# Shaping a nanobody against a fungal homeodomain-like protein

The target is a homeodomain-like protein from *Blyttiomyces helicus*, possibly a single domain of it. Its binding site is mostly helical, mixing aromatic, aliphatic and charged side chains.

Target sequence: MAIPEDTPLYDVLAPAEVQTCSALRIQPELYLHIKERVLSEVPKSRFKKVDTKKWFRIDVNKVGVLYDWFRFLGWIPSDDEWTLP

Starting nanobody: QVQLVESGGGSVQAGGSLRLSCAASGTDLELMIAGWFRQAPGKEREGVAALLPILNITYYADSVKGRFTVSLDNAKNTVYLQMNSLKPEDTALYYCAAMDLDDDGDDDNGGERYWGQGTQVTVSA

Predicted complex (target, then binder):
């Protein structure tokens, strides 16, 4: 799916994130909503992949891919890396 | 048993190039997320570049964007990091990593991230 340059929030995305949105067939606004919601939760509570699938009203497979991607990048801690306040 | 073996590190002067290789066994990288991390002395390990081949998704850290390229050779089951225009700040131990896309819906956190042994890159001014 092509993401036009005049799409809302396009300028907020890194080029790789535009590619991610195109590959998953999601709009930048939805991608950023998912990213913000998931990553803002990291310092607040422990959660699992299955929990994130319940947070959004979209295809759970797309949320699962984003979860795995964020975890690989180190943005979501692995089980033994969690530190909570 | 998944094994990742890095090679291609070494010493180079600023402005030079190196290509790191990470050969995988016990898994097919085409079906995984794969990429490169680095850790300089006294710093935390950071993600450098990554790809998810089945969806053609890539990631690059801002500090390496435009200079580094991550790629996969399916026939060799090997992920590469082409590093151009190297700077002293790129000096670090570079690690290959790979992770399964595991989406079975249970209380899992997904697949484990596998690590290579690391290969040293040193860039002199």
């Amino acid at each position: 799916m092509a993401i036009p340059e005049d799409t809302p929030l396009y300028d907020v995305l890194a080029p790789a994130e535009v590619q991610t949105c195109s590959a998953l067939r999601i709009q930048p606004e939805l991608y950023l909503h998912i990213k913000e919601r998931v990553l803002s939760e990291v310092p607040k509570s422990r959660f699992k992949k299955v929990d994130t699938k319940k947070w959004f009203r979209i295809d759970v497979n797309k949320v699962g891919v984003l979860y795995d991607w964020f975890r690989f990048l180190g943005w979501i801690p692995s089980d033994d890396e969690w530190t909570l306040p | 048993q998944v094994q990742l073996v890095e090679s291609g590190g070494g010493s180079v002067q600023a402005g030079g190039s190196l290509r790191l290789s990470c050969a995988a066994s016990g898994t097919d990288l085409e079906l995984m997320i794969a990429g490169w991390f680095r850790q300089a002395p006294g710093k935390e390990r950071e993600g450098v570049a990554a790809l998810l081949p089945i969806l053609n998704i890539t990631y690059y850290a801002d500090s390496v964007k435009g200079r580094f390229t991550v790629s996969l050779d399916n026939a060799k089951n090997t992920v590469y990091l082409q590093m151009n225009s190297l700077k002293p700040e790129d000096t670090a131990l570079y690690y290959c990593a790979a992770m399964d896309l595991d989406d079975d819906g249970d209380d899992d956190n997904g697949g484990e991230r596998y690590w290579g042994q690391g290969t040293q890159v040193t860039v002199s001014a």

Numbering is sequential along each chain and follows no antibody scheme. All structures and binding effects here are computed, not measured.

Initially, the nanobody's binding loops (CDR1, CDR2 and CDR3) gather around target Trp69 and Phe72. Each variant makes replacements in the parent, the best nanobody so far.

## Variant 1

Relative to the starting design, is Leu55Asn + Gly110Asp a tighter or a looser binder? Tighter, by prediction, and it becomes the parent.

In CDR2, Leu55 rests against target Val65, while Asn55 reaches target Leu24 too. In CDR3, Gly110 grazes target Lys49, Asp68 and Arg71, whereas Asp110 brushes Asp79. Binder Asp107 also gains contact with target Val50. Neither replacement can be credited alone.

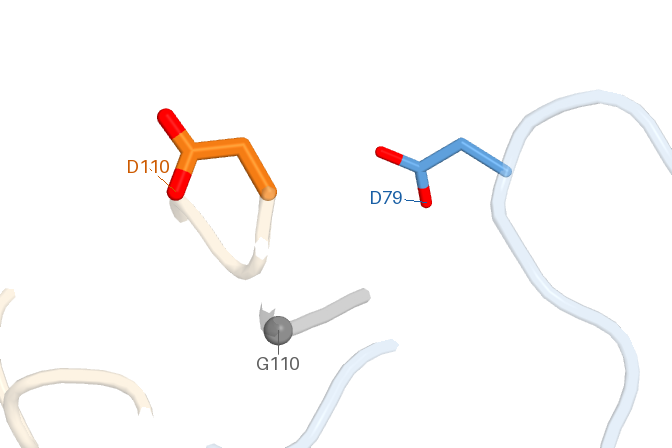
Gly110Asp near target Asp79, with the old binder laid onto the new pose, the old side chain gray, the new orange and the target blue. Here and below, any dashes link polar atoms that lie close in one sampled model; the discussion ignores those that don't recur across predictions.

## Variant 2

Would Tyr59Ile + Gly105Phe hurt the binder's grip? Yes, predicted binding weakens sharply.

The parent's CDR2 Tyr59 lies against target Ala16, Trp69 and Leu73, while CDR3 Gly105 has no lasting contact. The variant cannot be placed reliably. Lost aromatic packing or reduced loop flexibility could be responsible.

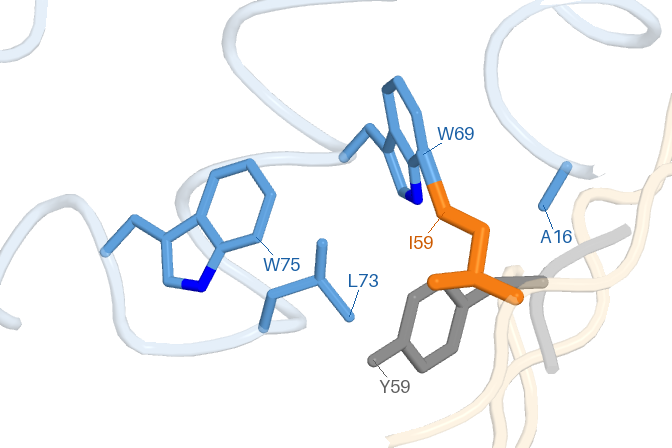
Tyr59Ile with target Ala16, Trp69, Leu73 and Trp75.

## Variant 3

How does Leu101Lys look for binding? Unremarkable: modelled binding is about the same, and the parent stays.

CDR3 Leu101 packs against target Asp68, whereas lysine only skims Asp68 and Val65. Despite the opposite charges, no salt bridge appears.

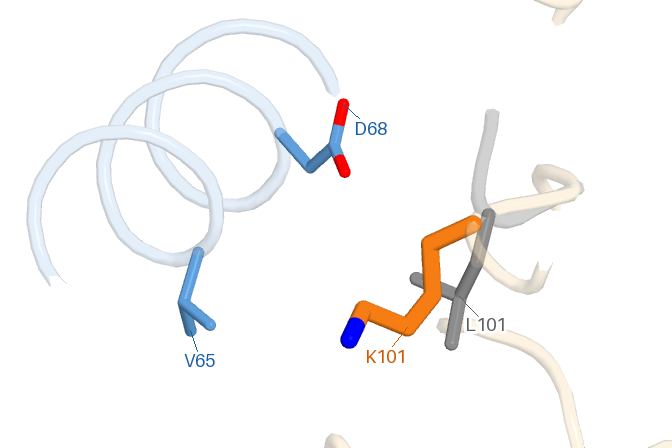
Leu101Lys with target Val65 and Asp68.

## Variant 4

Does Ile57Leu bind more tightly or more loosely than the parent? More tightly, in the model, and it is carried forward.

Both CDR2 side chains contact target Thr20, Leu24 and Trp69, so the contacts do not explain the gain. Leucine branches farther from the backbone and may fit this largely hydrophobic patch more comfortably.

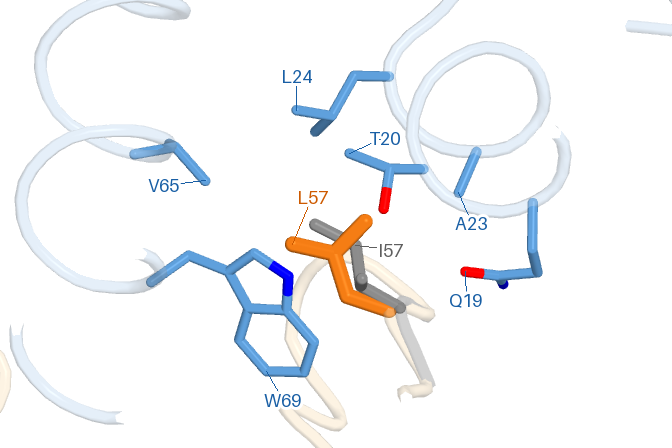
Ile57Leu amid target residues including Thr20, Leu24 and Trp69.

## Variant 5

Would Asp107Met loosen the grip? No, binding is expected to hold steady, and the parent is kept.

CDR3 Asp107 contacts target Lys49, shares a backbone hydrogen bond with Val50 and forms a salt bridge with Lys53. Methionine merely grazes target Lys48. A new backbone hydrogen bond between binder Asp102 and target Lys49 may compensate.

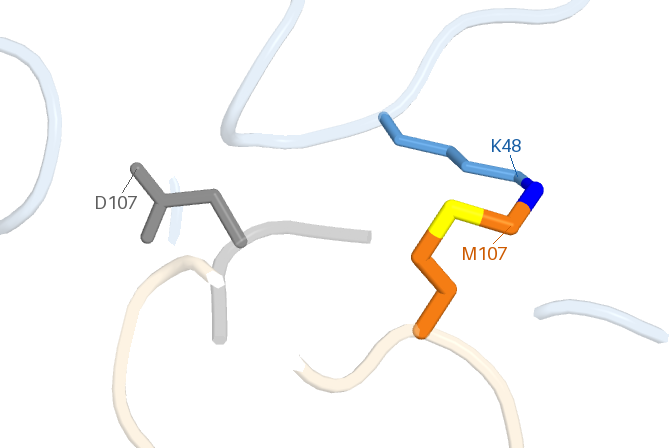
Asp107Met near target Lys48, with the old binder laid onto the new pose.

## Variant 6

How does Ala34Ser + Thr58Ile look? Neutral: predicted binding hardly changes, so neither replacement is kept.

CDR1 residue 34 only brushes target Phe72 either way. CDR2 residue 58 keeps its backbone hydrogen bond to target Gln19, which apparently does not need threonine's hydroxyl. Binder Asp108 loses its backbone hydrogen bond to target Lys48.

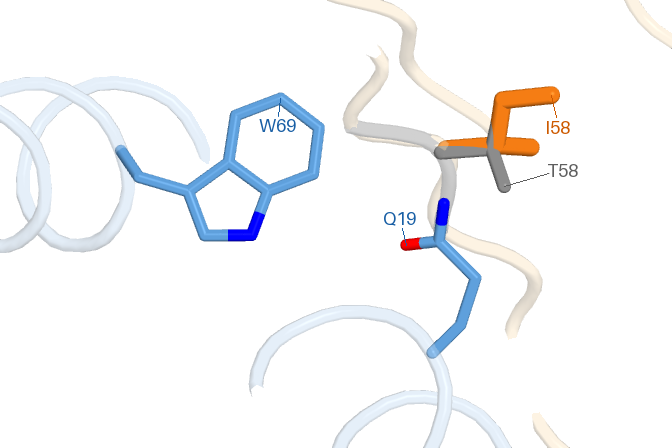
Thr58Ile with target Gln19 and Trp69.

## Variant 7

Is Asn56Gly + Thr58Ile tighter or looser than the parent? Neither; computed affinity roughly matches, and the parent stands.

Both CDR2 positions retain backbone hydrogen bonds to target Gln19, which may explain their tolerance of quite different side chains.

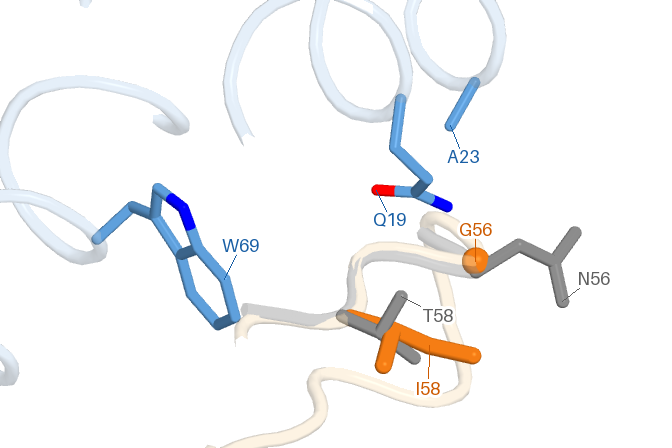
Asn56Gly + Thr58Ile with target Gln19, Ala23 and Trp69.

## Variant 8

Would Ile33Phe + Leu57His + Met99Lys hurt the grip? Yes, modelled binding is far weaker.

In the parent, CDR1 Ile33 and CDR2 Leu57 meet target Trp69, while Ile33 and CDR3 Met99 meet target Phe72. No dependable pose emerges for the variant. Extra bulk, polarity and charge could each disturb this hydrophobic packing, but their effects cannot be separated.

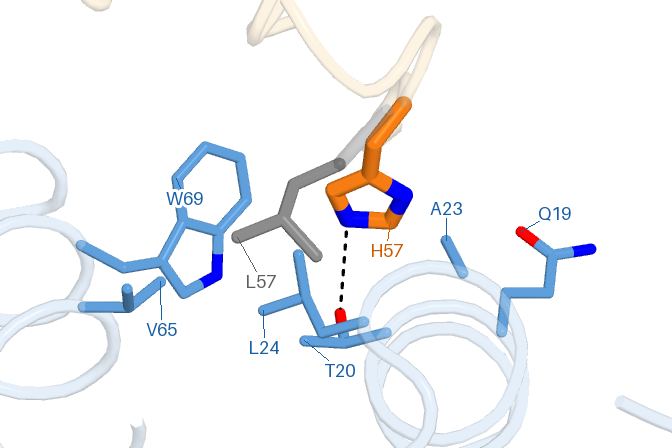
Leu57His amid target residues including Thr20, Leu24 and Trp69.

## Variant 9

How does Gly35Asp + Leu101Met look for binding? Very poor; predicted binding deteriorates greatly.

CDR1 Gly35 originally grazes target Phe72, and CDR3 Leu101 rests on target Asp68. The variant's placement is uncertain. A carboxylate crowded near an aromatic ring is a plausible cause, though methionine may contribute.

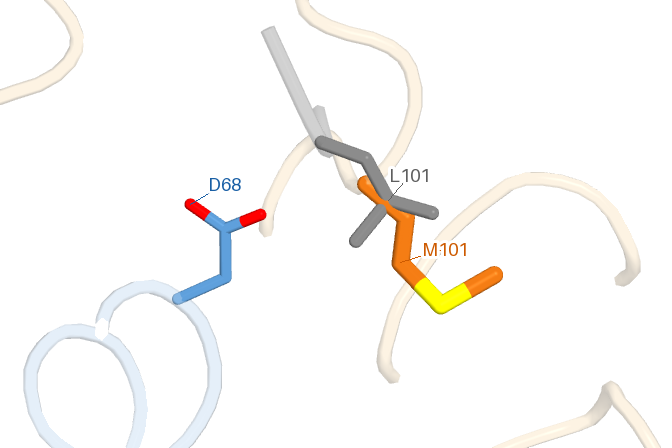
Leu101Met near target Asp68, with the variant laid onto the parent's pose.

## Variant 10

Is Ala34Met + Asn55Leu + Met99Leu a tighter or a looser binder than the parent? Much looser, by prediction.

CDR1 residue 34 still brushes target Phe72, and CDR3 residue 99 keeps its partners. CDR2 residue 55, however, loses target Val65, while binder Leu57 loses target Leu24 and Thr58 its bond to target Gln19. These losses suggest that CDR2 shifts, without singling out a replacement.

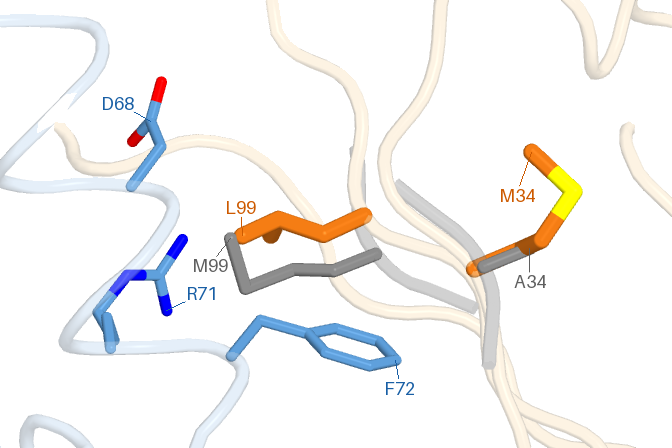
Ala34Met + Met99Leu with target Asp68, Arg71 and Phe72.

## Variant 11

Would Ala50Ser + Asp107Glu + Asp108Asn weaken the grip? Yes, weaker binding is expected.

CDR2 Ser50 keeps alanine's contacts with target Trp69 and Phe72, but brings a hydroxyl against those rings. In CDR3, Glu107 loses the bonds to target Val50 and Lys53, and Asn108 the bond to target Lys48. Any of these could contribute.

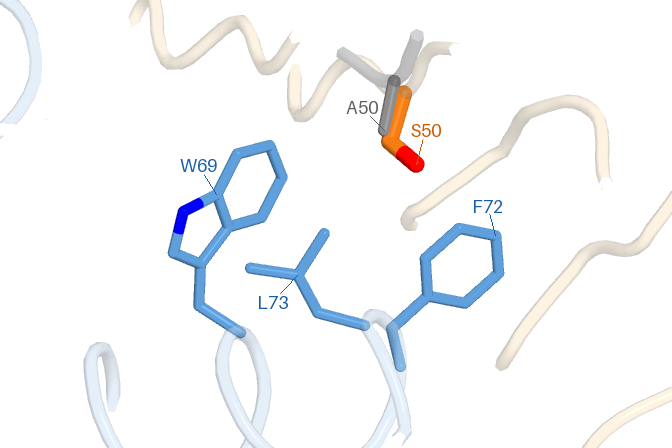
Ala50Ser with target Trp69, Phe72 and Leu73.

## Variant 12

How does Thr58Ile + Met99Phe + Leu101Val look? Promising: computed binding improves, making this the new parent.

Each position keeps its partners: CDR2 Ile58 bonds to target Gln19, CDR3 Val101 touches target Asp68, and CDR3 Phe99 lies against target Asp68, Arg71 and Phe72. The new ring may cover that surface better, though this variant does not isolate it. Salt bridges also form from binder Arg45 to target Glu81 and from binder Glu112 to target Arg71, which loses its bridge to binder Asp110.

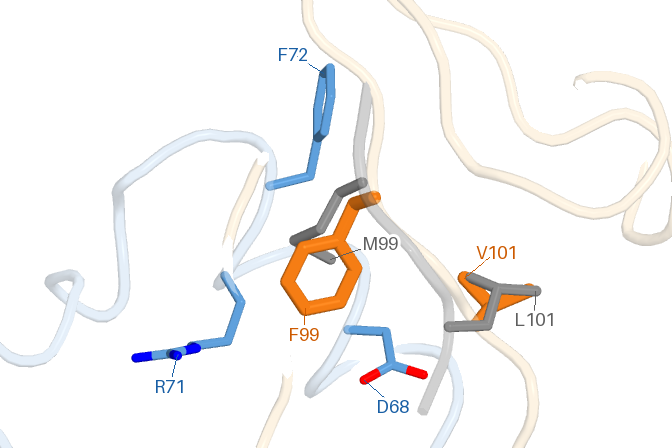
Met99Phe + Leu101Val with target Asp68, Arg71 and Phe72.

## Variant 13

Relative to the parent, is Ile33Tyr tighter or looser? Far looser, in the model.

This CDR1 tyrosine retains isoleucine's contacts with target Asp68, Trp69 and Phe72 and adds a hydrogen bond to the Val65 backbone. Yet binder Phe37, Arg45 and Leu52 lose target Leu73, Glu81 and Trp69, respectively. The larger ring may wedge the surfaces apart.

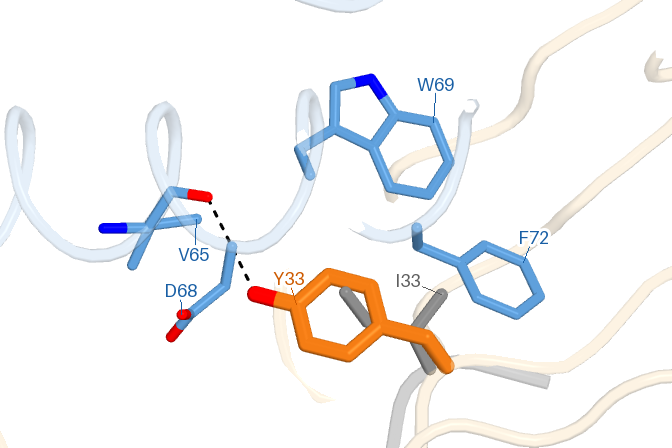
Ile33Tyr with target Val65, Asp68, Trp69 and Phe72.

## Variant 14

Would Phe99Leu hurt the grip? Yes, it is predicted to weaken binding.

CDR3 Leu99 still touches target Asp68, Arg71 and Phe72, but binder Phe37 loses target Leu73, and binder Glu112 loses target Arg71 and Ser78. This lone replacement suggests that a broad ring suits the position better than a smaller, branched chain.

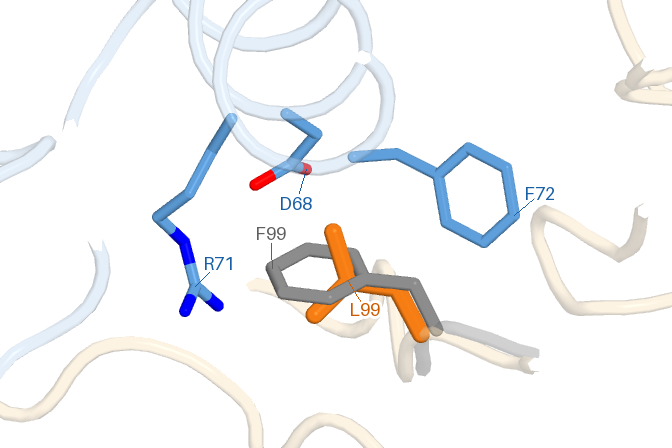
Phe99Leu with target Asp68, Arg71 and Phe72.

## Variant 15

How does Arg113Lys look for binding? Poor; modelled binding declines.

Both CDR3 side chains touch target Phe72 and hydrogen-bond to its backbone, so local contacts offer no explanation. Elsewhere, binder Arg45 and Glu112 lose their salt bridges, hinting that arginine helps position the wider interface.

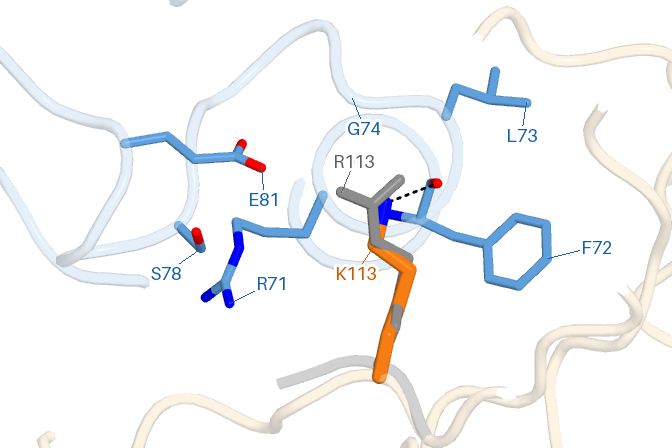
Arg113Lys amid target residues including Arg71, Phe72 and Glu81.

## Variant 16

Does Asn55Tyr + Phe99Met bind more tightly or more loosely than the parent? More loosely, by prediction.

CDR2 residue 55 still meets target Leu24 and Val65, and CDR3 residue 99 keeps its partners, but the salt bridges of binder Arg45 and Glu112 disappear. Losing the ring at 99 is a cause consistent with Phe99Leu, although tyrosine may share responsibility.

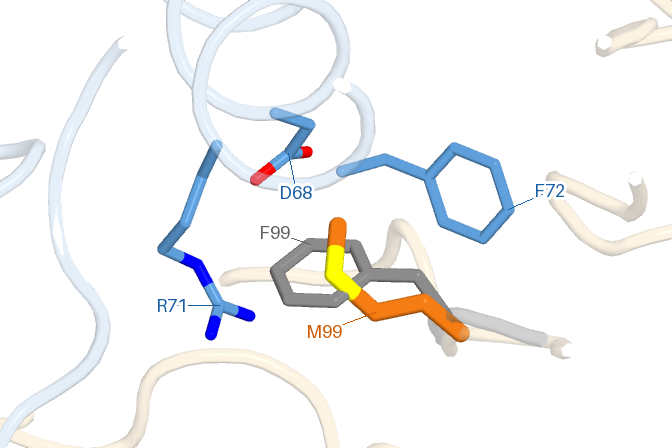
Phe99Met with target Asp68, Arg71 and Phe72.

## Variant 17

Would Ala50Tyr loosen the grip? Yes, computed binding falls steeply.

CDR2 Ala50 tucks its methyl group against target Trp69 and Phe72. With tyrosine, no reliable complex emerges, probably because there is too little room for a ring.

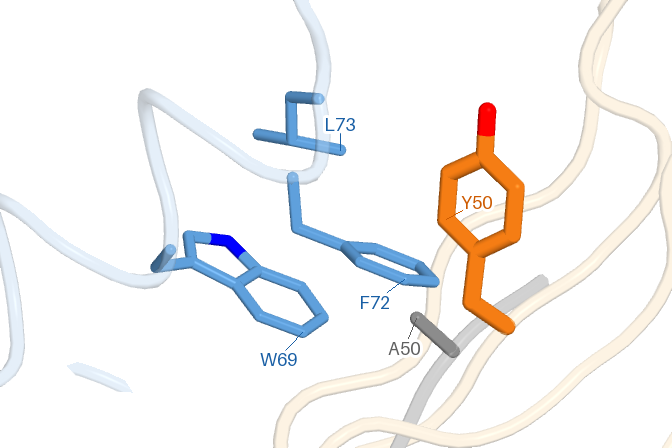
Ala50Tyr with target Trp69, Phe72 and Leu73.

## What this target wants

The best design is variant 12, which differs from the start by Leu55Asn + Ile57Leu + Thr58Ile + Met99Phe + Leu101Val + Gly110Asp. It is predicted to bind far better than the starting nanobody, with moderate confidence in its interface.

Final nanobody: QVQLVESGGGSVQAGGSLRLSCAASGTDLELMIAGWFRQAPGKEREGVAALLPINNLIYYADSVKGRFTVSLDNAKNTVYLQMNSLKPEDTALYYCAAFDVDDDGDDDNDGERYWGQGTQVTVSA

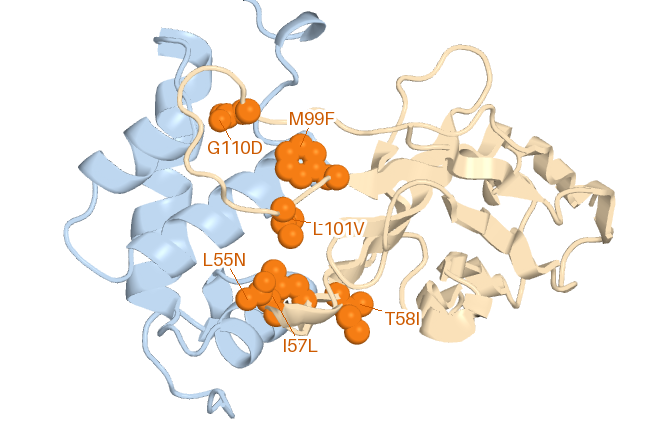
The final complex, with the target pale blue, the binder pale orange and the changed side chains as orange spheres.

The predictions favor closely fitted hydrophobic packing around target Trp69 and Phe72. On the binder, that means aliphatic Ile33, small Ala50, leucine at 57 and aromatic Phe99, supported by Phe37, Leu52 and Tyr59. At the rim, they favor arginine over lysine at binder position 113, and the best design has salt bridges to target Arg71 and Glu81. Binder positions 56, 58, 101 and 107 appear more forgiving.

The predictions most clearly disfavor tyrosine at binder positions 33 and 50, where space seems limited. Less certainly, because those replacements come in combinations, they also disfavor removing the binder's Tyr59 ring or placing polar or charged side chains against the target's aromatic patch.